# Antibody substitutions against hydroxysteroid dehydrogenase-like protein 2

The target was hydroxysteroid dehydrogenase-like protein 2 from Bacteroidota.

Target sequence: MNVREFLMDLPSKISPEAIEGKESLFHFLISGEEGGNFTARIKDGKAEVIEGLEDEPKCVIKTSDSVFSKILSGKQNPQMAVFTGKLKISNLSEMMKFAKVLGLM

Starting antibody Fv, numbered sequentially along each chain: VH: EVQLVESGAEVKKPGSSVKVSCKASGYTFDIYFDHWVRQAPGQGLEWMGGIAPFFGKTYYAQKFQGRVTITADESTSTAYMELSSLRSEDTAVYYCARHYTTLEEVNFVWGQGTTVTVSS VL: QSALTQPASVSGSLGQSVTISCTGTSSDFGDGKAVSWYQQHPGKAPNLMIYETTRSSGVSNRFSGSKSGNTASLTISGLQAEDEADYYCSSLPEDFKIVFGGGTKLTVL

The predicted pose of the binder on its target:
Amino acid sequence: MNVREFLMDLPSKISPEAIEGKESLFHFLISGEEGGNFTARIKDGKAEVIEGLEDEPKCVIKTSDSVFSKILSGKQNPQMAVFTGKLKISNLSEMMKFAKVLGLM
Amino acid sequence: EVQLVESGAEVKKPGSSVKVSCKASGYTFDIYFDHWVRQAPGQGLEWMGGIAPFFGKTYYAQKFQGRVTITADESTSTAYMELSSLRSEDTAVYYCARHYTTLEEVNFVWGQGTTVTVSS
Amino acid sequence: QSALTQPASVSGSLGQSVTISCTGTSSDFGDGKAVSWYQQHPGKAPNLMIYETTRSSGVSNRFSGSKSGNTASLTISGLQAEDEADYYCSSLPEDFKIVFGGGTKLTVL
């Protein structure tokens, strides 16, 4: 599972109904060779993902490319990843609103 | 930094119950697991159970299942451990410990301990 | 649930290095499971020294942790008198139930 490709392709996979009436901004700090820094915006029933860190995030998600890939493929329990520090989240309540859409549930 | 303060020492009779409190300060409470660990005189650390509020789940060591109740009040940042049907071998120091994660670290902070003495 | 195995005691001279071992099973140390080290002086609460291989904030760089297979190790270099204490390892298995080692008393000679 390529994490960069997943994040960059995310806007095309999100149904407008899943984010209707919601607004948020995320920073993804993904370490490793297949990682990178990404900004995800959710506004007006649309999602947008760019490479780089822009604007003020409501939530920062920090992990490795390998851990995130394992979570996306169901090989890593995301709750255990949080407790062991392999998945760091600055705003859990904000993340939980979008967890399924972001592939973290 | 997170600081945990436990309730004061207690002297109890066999057959009674004790409830120890653990108040946290200095940390946001979104991502944490509060553990209860006891240490009998001259002995090692023994995990009793814990609570992870964001999962809505409580976990108990098999040895204490049925005698221990762990709860939390997020509005006061306080966790509780109640041990019932006390006996002399329950004499120990009872610690709470918070396992928490920030963007910068994973940490495990301990309370000062609560001495519970069970005697006739 | 298995306990983690530690030597009961270890000693070393001032300025030297010691290593304290902690042995478990693959269920204790497998992928996704954290191993930690705690220091406890007499009459005091334990204090986190190492989480996985990362030192806790404020812990001297004389303390280092490693893990290989089913054995975790705490190494203390440049021993000082204040290092004399009990040391515990722990693991957090998939069911979130912590497993502690039996503890190791470090004596500084």
């Amino acid at each position: 599972m390529n994490v960069r490709e997943f994040l960059m392709d995310l806007p095309s996979k999100i149904s407008p109904e899943a984010i209707e009436g919601k607004e948020s901004l995320f920073h993804f700090l993904i370490s490793g060779e297949e990682g990178g820094n990404f900004t995800a915006r959710i506004k007006d029933g649309k999602a947008e993902v760019i490479e780089g860190l822009e604007d003020e995030p409501k939530c920062v998600i920090k992990t490795s490319d390998s851990v995130f890939s394992k979570i996306l493929s169901g090989k890593q329990n995301p709750q255990m990843a949080v407790f062991t520090g392999k998945l760091k989240i600055s705003n859990l309540s904000e993340m939980m609103k979008f967890a399924k859409v972001l592939g973290l549930m | 930094e997170v600081q945990l303060v436990e309730s004061g020492a207690e002297v109890k009779k066999p057959g009674s119950s004790v409830k120890v409190s653990c108040k946290a300060s200095g940390y946001t409470f979104d991502i944490y697991f509060d553990h209860w660990v006891r240490q009998a005189p001259g002995q090692g650390l023994e995990w009793m159970g814990g609570i992870a509020p964001f999962f809505g789940k409580t976990y108990y060591a098999q040895k204490f299942q049925g005698r221990v109740t762990i709860t939390a009040d997020e509005s006061t940042s306080t966790a509780y451990m109640e041990l019932s049907s006390l006996r002399s071998e329950d004499t120990a120091v009872y610690y709470c410990a918070r396992h928490y994660t920030t963007l910068e670290e994973v940490n495990f902070v301990w309370g000062q301990g609560t001495t519970v003495t069970v005697s006739s | 649930q298995s306990a983690l195995t530690q030597p009961a005691s270890v000693s070393g001279s001032l300025g030297q290095s010691v290593t304290i071992s902690c042995t478990g099973t693959s269920s204790d140390f497998g992928d996704g499971k954290a191993v930690s080290w705690y220091q406890q002086h007499p009459g005091k609460a334990p204090n986190l020294m190492i989480y996985e291989t990362t030192r806790s904030s404020g812990v001297s760089n004389r303390f280092s942790g490693s893990k290989s297979g089913n054995t975790a190790s705490l190494t203390i270099s440049g021993l000082q008198a204040e290092d004399e204490a009990d040391y515990y390892c722990s693991s957090l298995p998939e069911d979130f139930k912590i497993v502690f080692g039996g503890g190791t008393k470090l004596t500084v000679l």

Nothing here was measured: every structure and every effect on binding was predicted.

## The heavy-chain loops and CDR-L1

The first design combined heavy F55N + heavy E104W. Heavy F55 had rested against target Q79 and F83, while heavy E104 had only grazed target K88. The pair likely made a far poorer binder, so the starting sequence remained the working design. No reliable pose emerged. Losing an aromatic ring beside target F83 may have been costly, but the bulky tryptophan could also have been responsible.

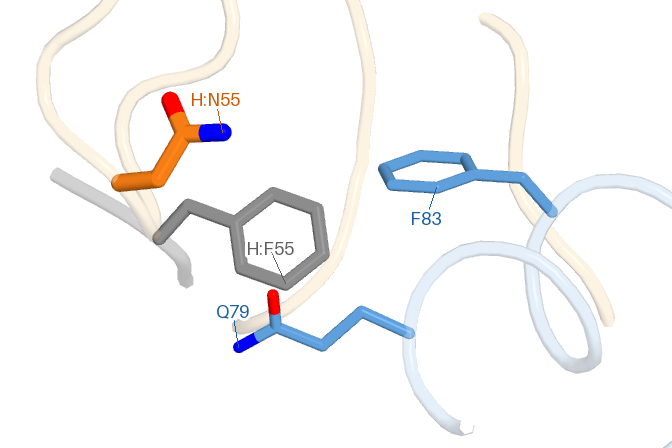
Heavy F55N beside target Q79 and F83, with the old side chain gray, the new one orange and target residues blue. Throughout, dashed lines are the polar contacts of just the one model drawn; some don't hold up in repeat predictions, and the text doesn't count them.

Light G32W replaced a glycine in faint contact with target Q76, M80, T84 and K86. It was likely neutral for binding and was not kept. The tryptophan lay against target V67, K70, Q76 and K86 and hydrogen-bonded to Q76. Covering this largely polar patch may have cost as much in desolvation as it returned.

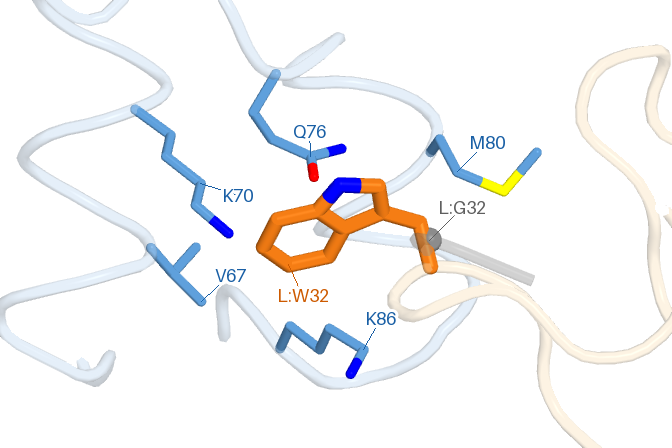
Light G32W with target V67, K70, Q76, M80 and K86.

Heavy D30N + heavy F55Y altered an aspartate that brushed target L92 and the ring that met target Q79 and F83. Following these substitutions, the antibody was predicted to bind more weakly, and both were dropped. Without a dependable pose, the lost charge and the added hydroxyl both remained possible causes.

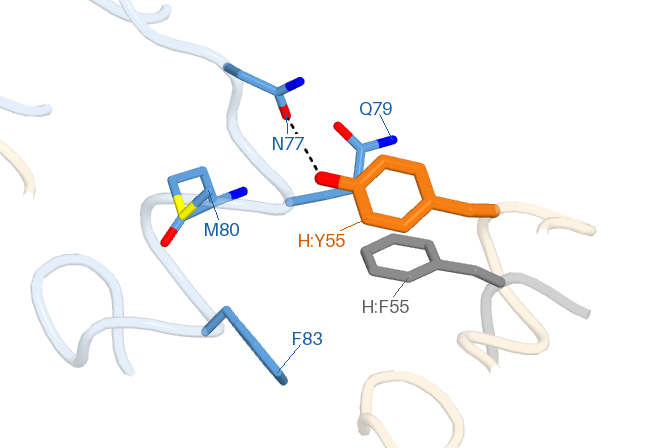
Heavy F55Y with target N77, Q79, M80 and F83.

Heavy L103Y enlarged a CDR-H3 leucine lying on target V60, K88 and S90. Modelled in the complex, the variant seemed no different as a binder, and leucine stayed. The tyrosine kept those partners and reached target I89, suggesting room for a larger side chain. Target F83 gained contacts with heavy I31 and T101 but lost heavy F33.

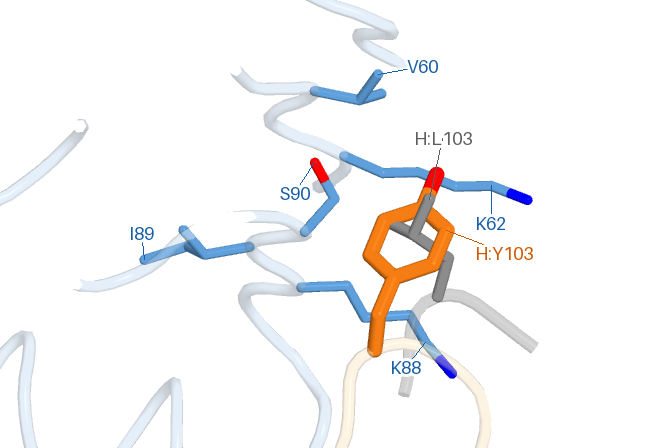
Heavy L103Y with target V60, K62, K88, I89 and S90.

Heavy F33L + heavy L103E changed that same leucine along with a CDR-H1 ring that touched target F83. The prediction was reduced binding, and neither substitution was kept. Heavy L33 still met target F83, but heavy E103 retained only target S90, and heavy F54 came away from target L92. A carboxylate probably suited target V60 poorly, although the smaller residue at heavy 33 may have contributed.

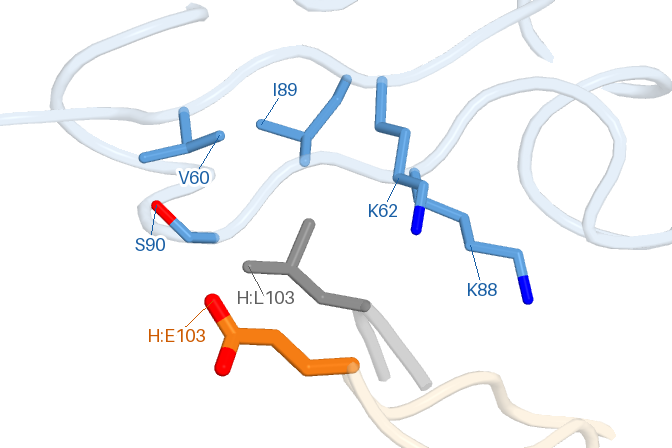
Heavy L103E with target V60, K62, K88, I89 and S90.

Heavy I31L reshaped a side chain nestled against target V82 and L92. The result was likely on par with the working design, which stayed unchanged. Leucine held both contacts and added target F83, while heavy F55 lost touch with that ring, perhaps an even trade of hydrophobic surface.

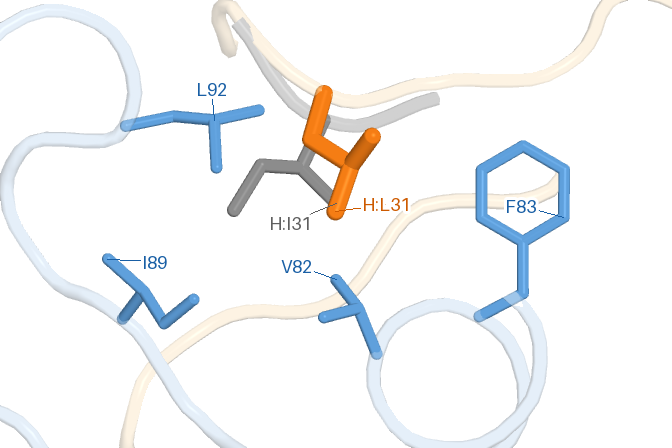
Heavy I31L with target V82, F83, I89 and L92.

Heavy Y32F + heavy E104F replaced residues that only skimmed target F83 and K88, respectively. The pair was likely detrimental to binding and was set aside. No trustworthy pose was available to explain why. Both designs with an aromatic residue at heavy 104 had now fared poorly, but each carried a second substitution.

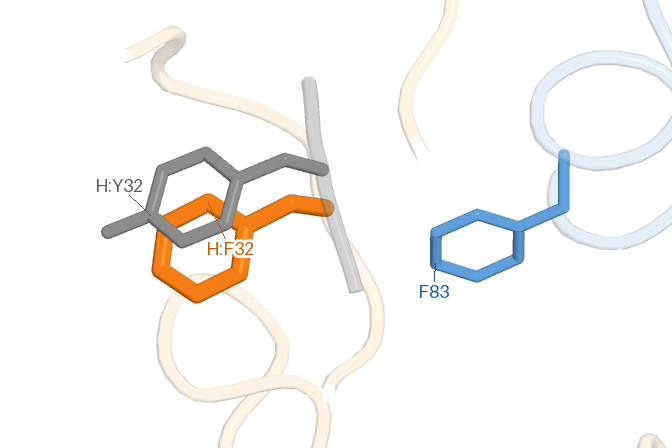
Heavy Y32F with target F83.

## CDR-H3 and the light chain around target M80 to K86

Heavy T101N exchanged a threonine that hydrogen-bonded to the backbone of target V82. Following this substitution, the antibody was predicted to bind more strongly, and it became the working design. Asparagine preserved the bond. Heavy H35 now met target F83, while target K62 gained a hydrogen bond to the heavy L103 backbone and a salt bridge with heavy E104. Packing was lost between heavy F55 and target F83, and between light Y51 and target T84. The longer polar side chain may have let CDR-H3 settle more favorably without giving up its anchor.

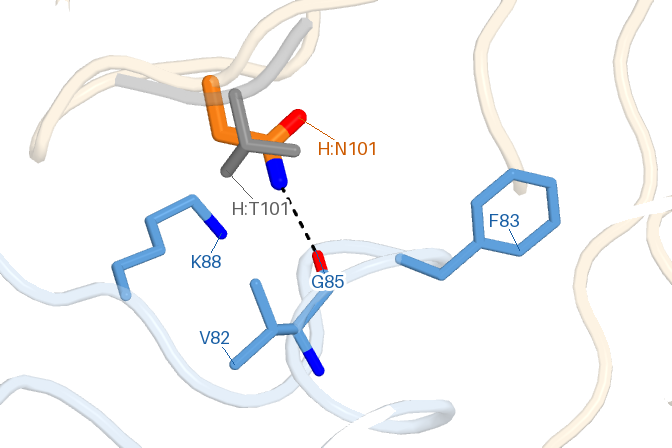
Heavy T101N with target V82, F83, G85 and K88.

Light P93M replaced a CDR-L3 proline in marginal contact with target M80 and F83. In the modelled complex, the variant seemed a stronger binder, and it was carried forward. The contacts did not explain the gain: methionine was just as marginal, and a salt bridge between light E52 and target K86 disappeared. Relief of proline's backbone constraint was one possibility.

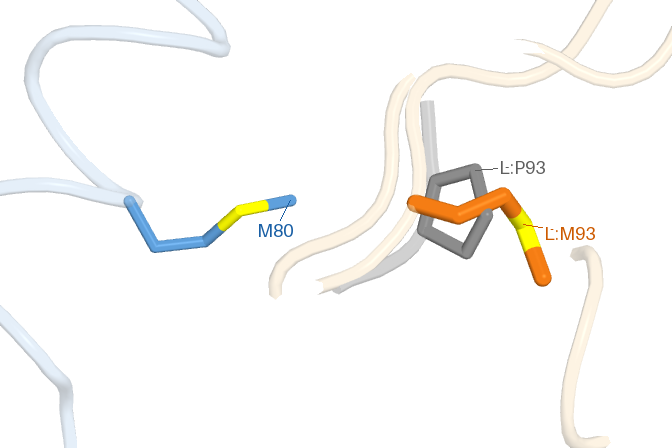
Light P93M with target M80.

Light K33D reversed the charge of a residue whose backbone hydrogen-bonded to target K86. The prediction was essentially unchanged binding, so lysine stayed. The bond survived, plausibly because it did not involve the side chain. The light D31 backbone also bonded to target K86, while heavy D30 lost its packing against target L92.

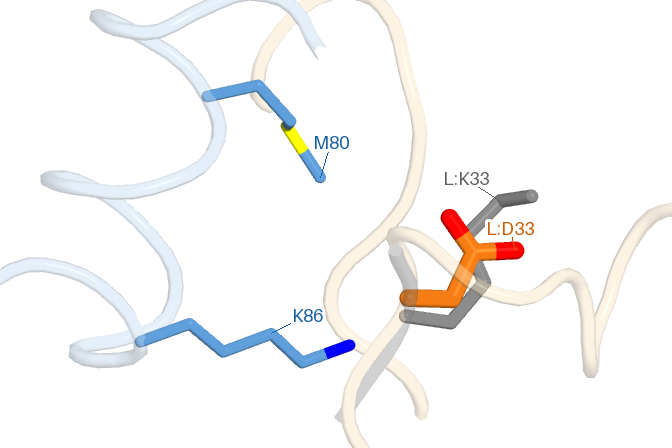
Light K33D with target M80 and K86.

## The heavy chain beside target K88 and L92

Heavy D30I + heavy T102Q changed two loops at once. In the working design, heavy D30 lay against target L92 and hydrogen-bonded to its backbone, while heavy T102 scarcely reached target K88. The pair likely made a far poorer binder and was discarded. The complex could not be modelled with confidence. A branched hydrophobic residue may have suited the polar backbone poorly, or glutamine may have disturbed CDR-H3.

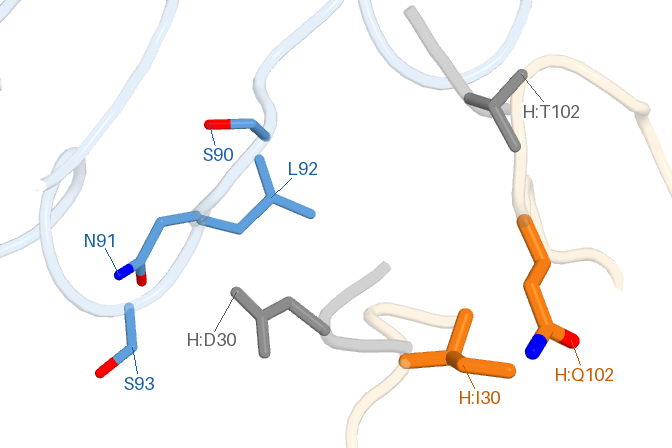
Heavy D30I + heavy T102Q with target S90, N91, L92 and S93.

Heavy D30S shortened the same aspartate at target L92. It was likely neutral relative to the working design and was not adopted. Serine lost the hydrogen bond and only grazed that leucine, and heavy F55 slipped off target V82. The bond thus appeared dispensable, so its loss alone probably did not explain the preceding result.

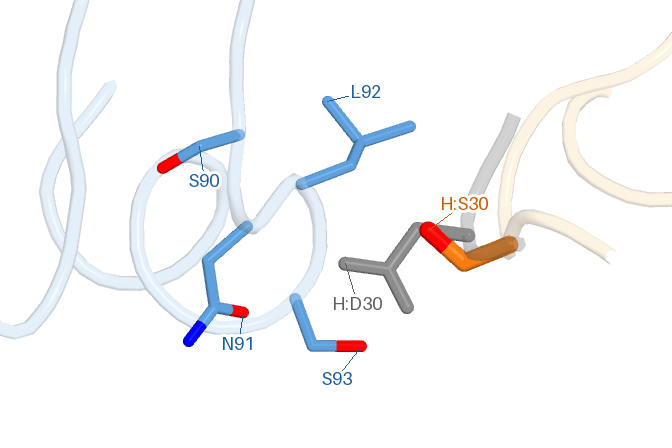
Heavy D30S with target S90, N91, L92 and S93.

## Target F83 and the surrounding rim

Heavy H99Q + light G32D paired a central position with a peripheral one. The histidine had pressed against target F83 and hydrogen-bonded to its backbone; the glycine had brushed target Q76, M80, T84 and K86. With both substitutions, the antibody was expected to bind more strongly, and it became the working design.

Glutamine kept the histidine's interactions, and aspartate remained in faint contact. Heavy N101 gained a bond to the target F83 backbone, heavy F54 reached target S93, and heavy F55 settled against target L92 as heavy D30 lost its packing there. A flexible amide may have fitted the center better, or the negative charge may have complemented target K86. Neither substitution was tried alone.

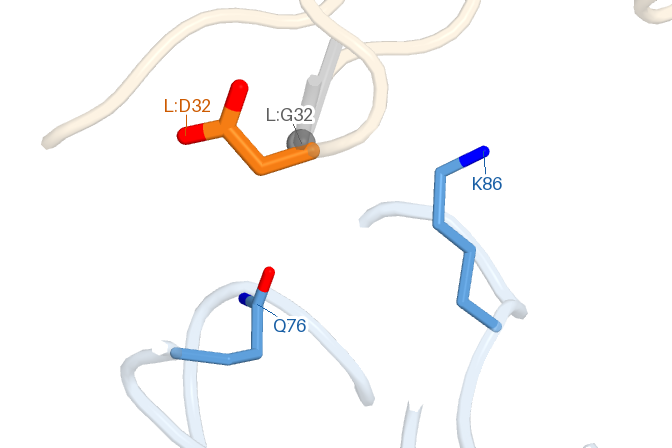
Light G32D with target Q76 and K86.

Light D95G removed a CDR-L3 side chain that had no persistent contact with the target. The modelled variant seemed no different as a binder and was not kept. Glycine made no lasting contact either, and light K33 left target M80. The aspartate probably contributed little directly.

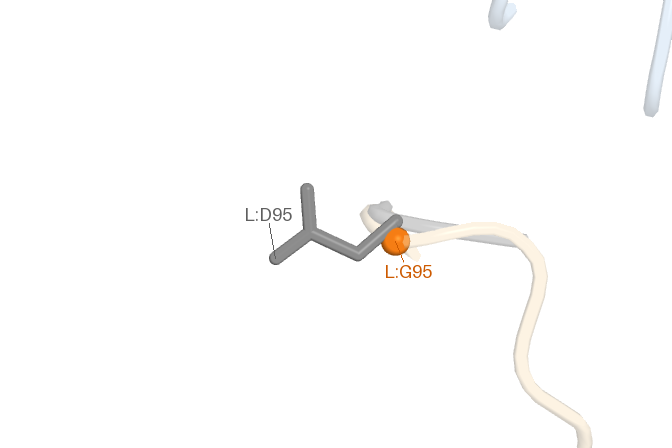
Light D95G, with no target residue near enough to be drawn.

Light Y51N replaced a framework tyrosine that hydrogen-bonded to the backbone of target T84. The prediction was little effect on binding, and tyrosine stayed. Asparagine also bonded to that backbone, suggesting that the ring was not essential. Heavy F54, heavy F55 and light K33 lost contact with target S93, V82 and M80, respectively, at no evident cost.

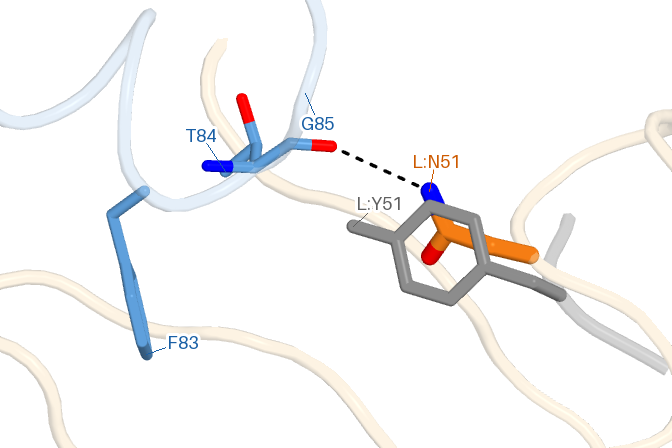
Light Y51N with target F83, T84 and G85.

Heavy I31T put a smaller, more polar residue where isoleucine had met target V82, I89 and L92. This design was likely on par with the working design and was not retained. Threonine only skimmed those residues, but heavy D30 gained a hydrogen bond to the target S93 backbone, which may have compensated.

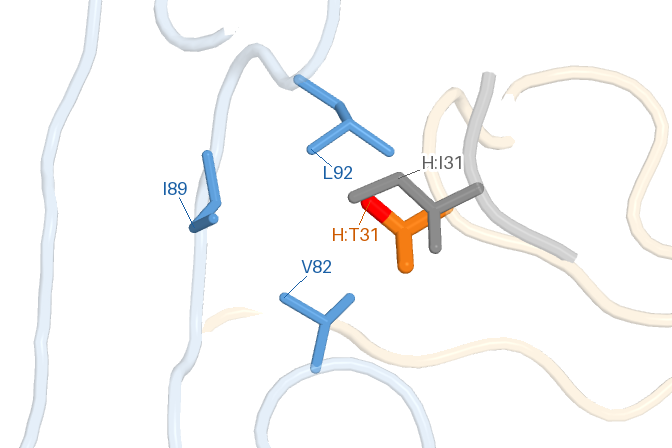
Heavy I31T with target V82, I89 and L92.

Light D32Y replaced the aspartate lying loosely beside target Q76, M80, T84 and K86. It was likely neutral for binding, and aspartate stayed. Tyrosine found no stable partner, the light D31 backbone lost its bond to target K86, and light K33 left target M80. The tolerance suggested that a negative charge was not required here.

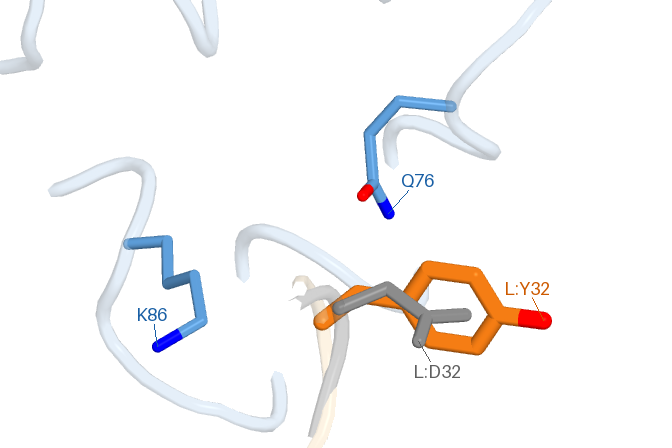
Light D32Y with target Q76 and K86.

## The whole interface

The best design of the series carried heavy H99Q + heavy T101N + light G32D + light P93M. It was predicted to bind far better than the start, and its interface was modelled with confidence.

Its sequence: VH: EVQLVESGAEVKKPGSSVKVSCKASGYTFDIYFDHWVRQAPGQGLEWMGGIAPFFGKTYYAQKFQGRVTITADESTSTAYMELSSLRSEDTAVYYCARQYNTLEEVNFVWGQGTTVTVSS VL: QSALTQPASVSGSLGQSVTISCTGTSSDFGDDKAVSWYQQHPGKAPNLMIYETTRSSGVSNRFSGSKSGNTASLTISGLQAEDEADYYCSSLMEDFKIVFGGGTKLTVL

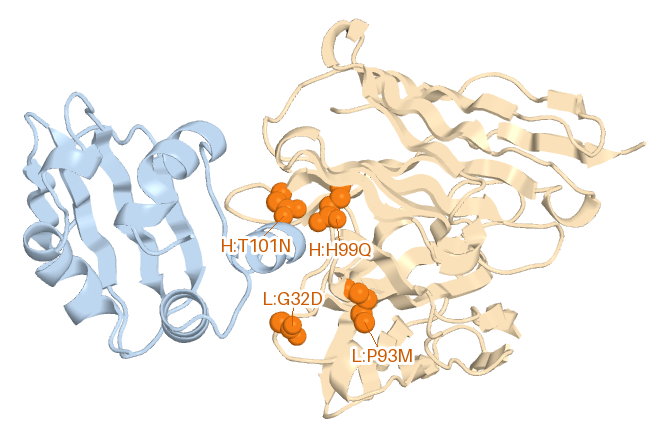
The whole final complex, with the target pale blue, the antibody pale orange and side chains that differ from the start as orange spheres.

The predictions favored a binder that enclosed the target F83 side chain while hydrogen-bonding to the nearby backbone. Heavy F33, H35 and Q99 and light L92 and F96 surrounded the ring. Amides at heavy 99 and 101 bonded to the backbone around target V82 and F83, and either tyrosine or asparagine at light 51 served target T84. The clearest individual preferences were asparagine over threonine at heavy 101 and methionine over proline at light 93.

Around this center, the favored designs kept phenylalanines at heavy 54 and 55, near target L92, and a large uncharged residue at heavy 103, where leucine and tyrosine both covered target V60 and K88. Acidic light D31 and E52 paired with target K70 and K86 in the best design, though neither was varied. Heavy 31 and light 32, 33 and 95 tolerated change, and extra contacts alone did not ensure a predicted gain.

The predictions argued against combinations that made heavy 55 more polar, heavy 103 acidic, heavy 104 aromatic or heavy 30 hydrophobic. Each of these was tried only alongside another substitution, so the cautions applied most firmly to the pairs.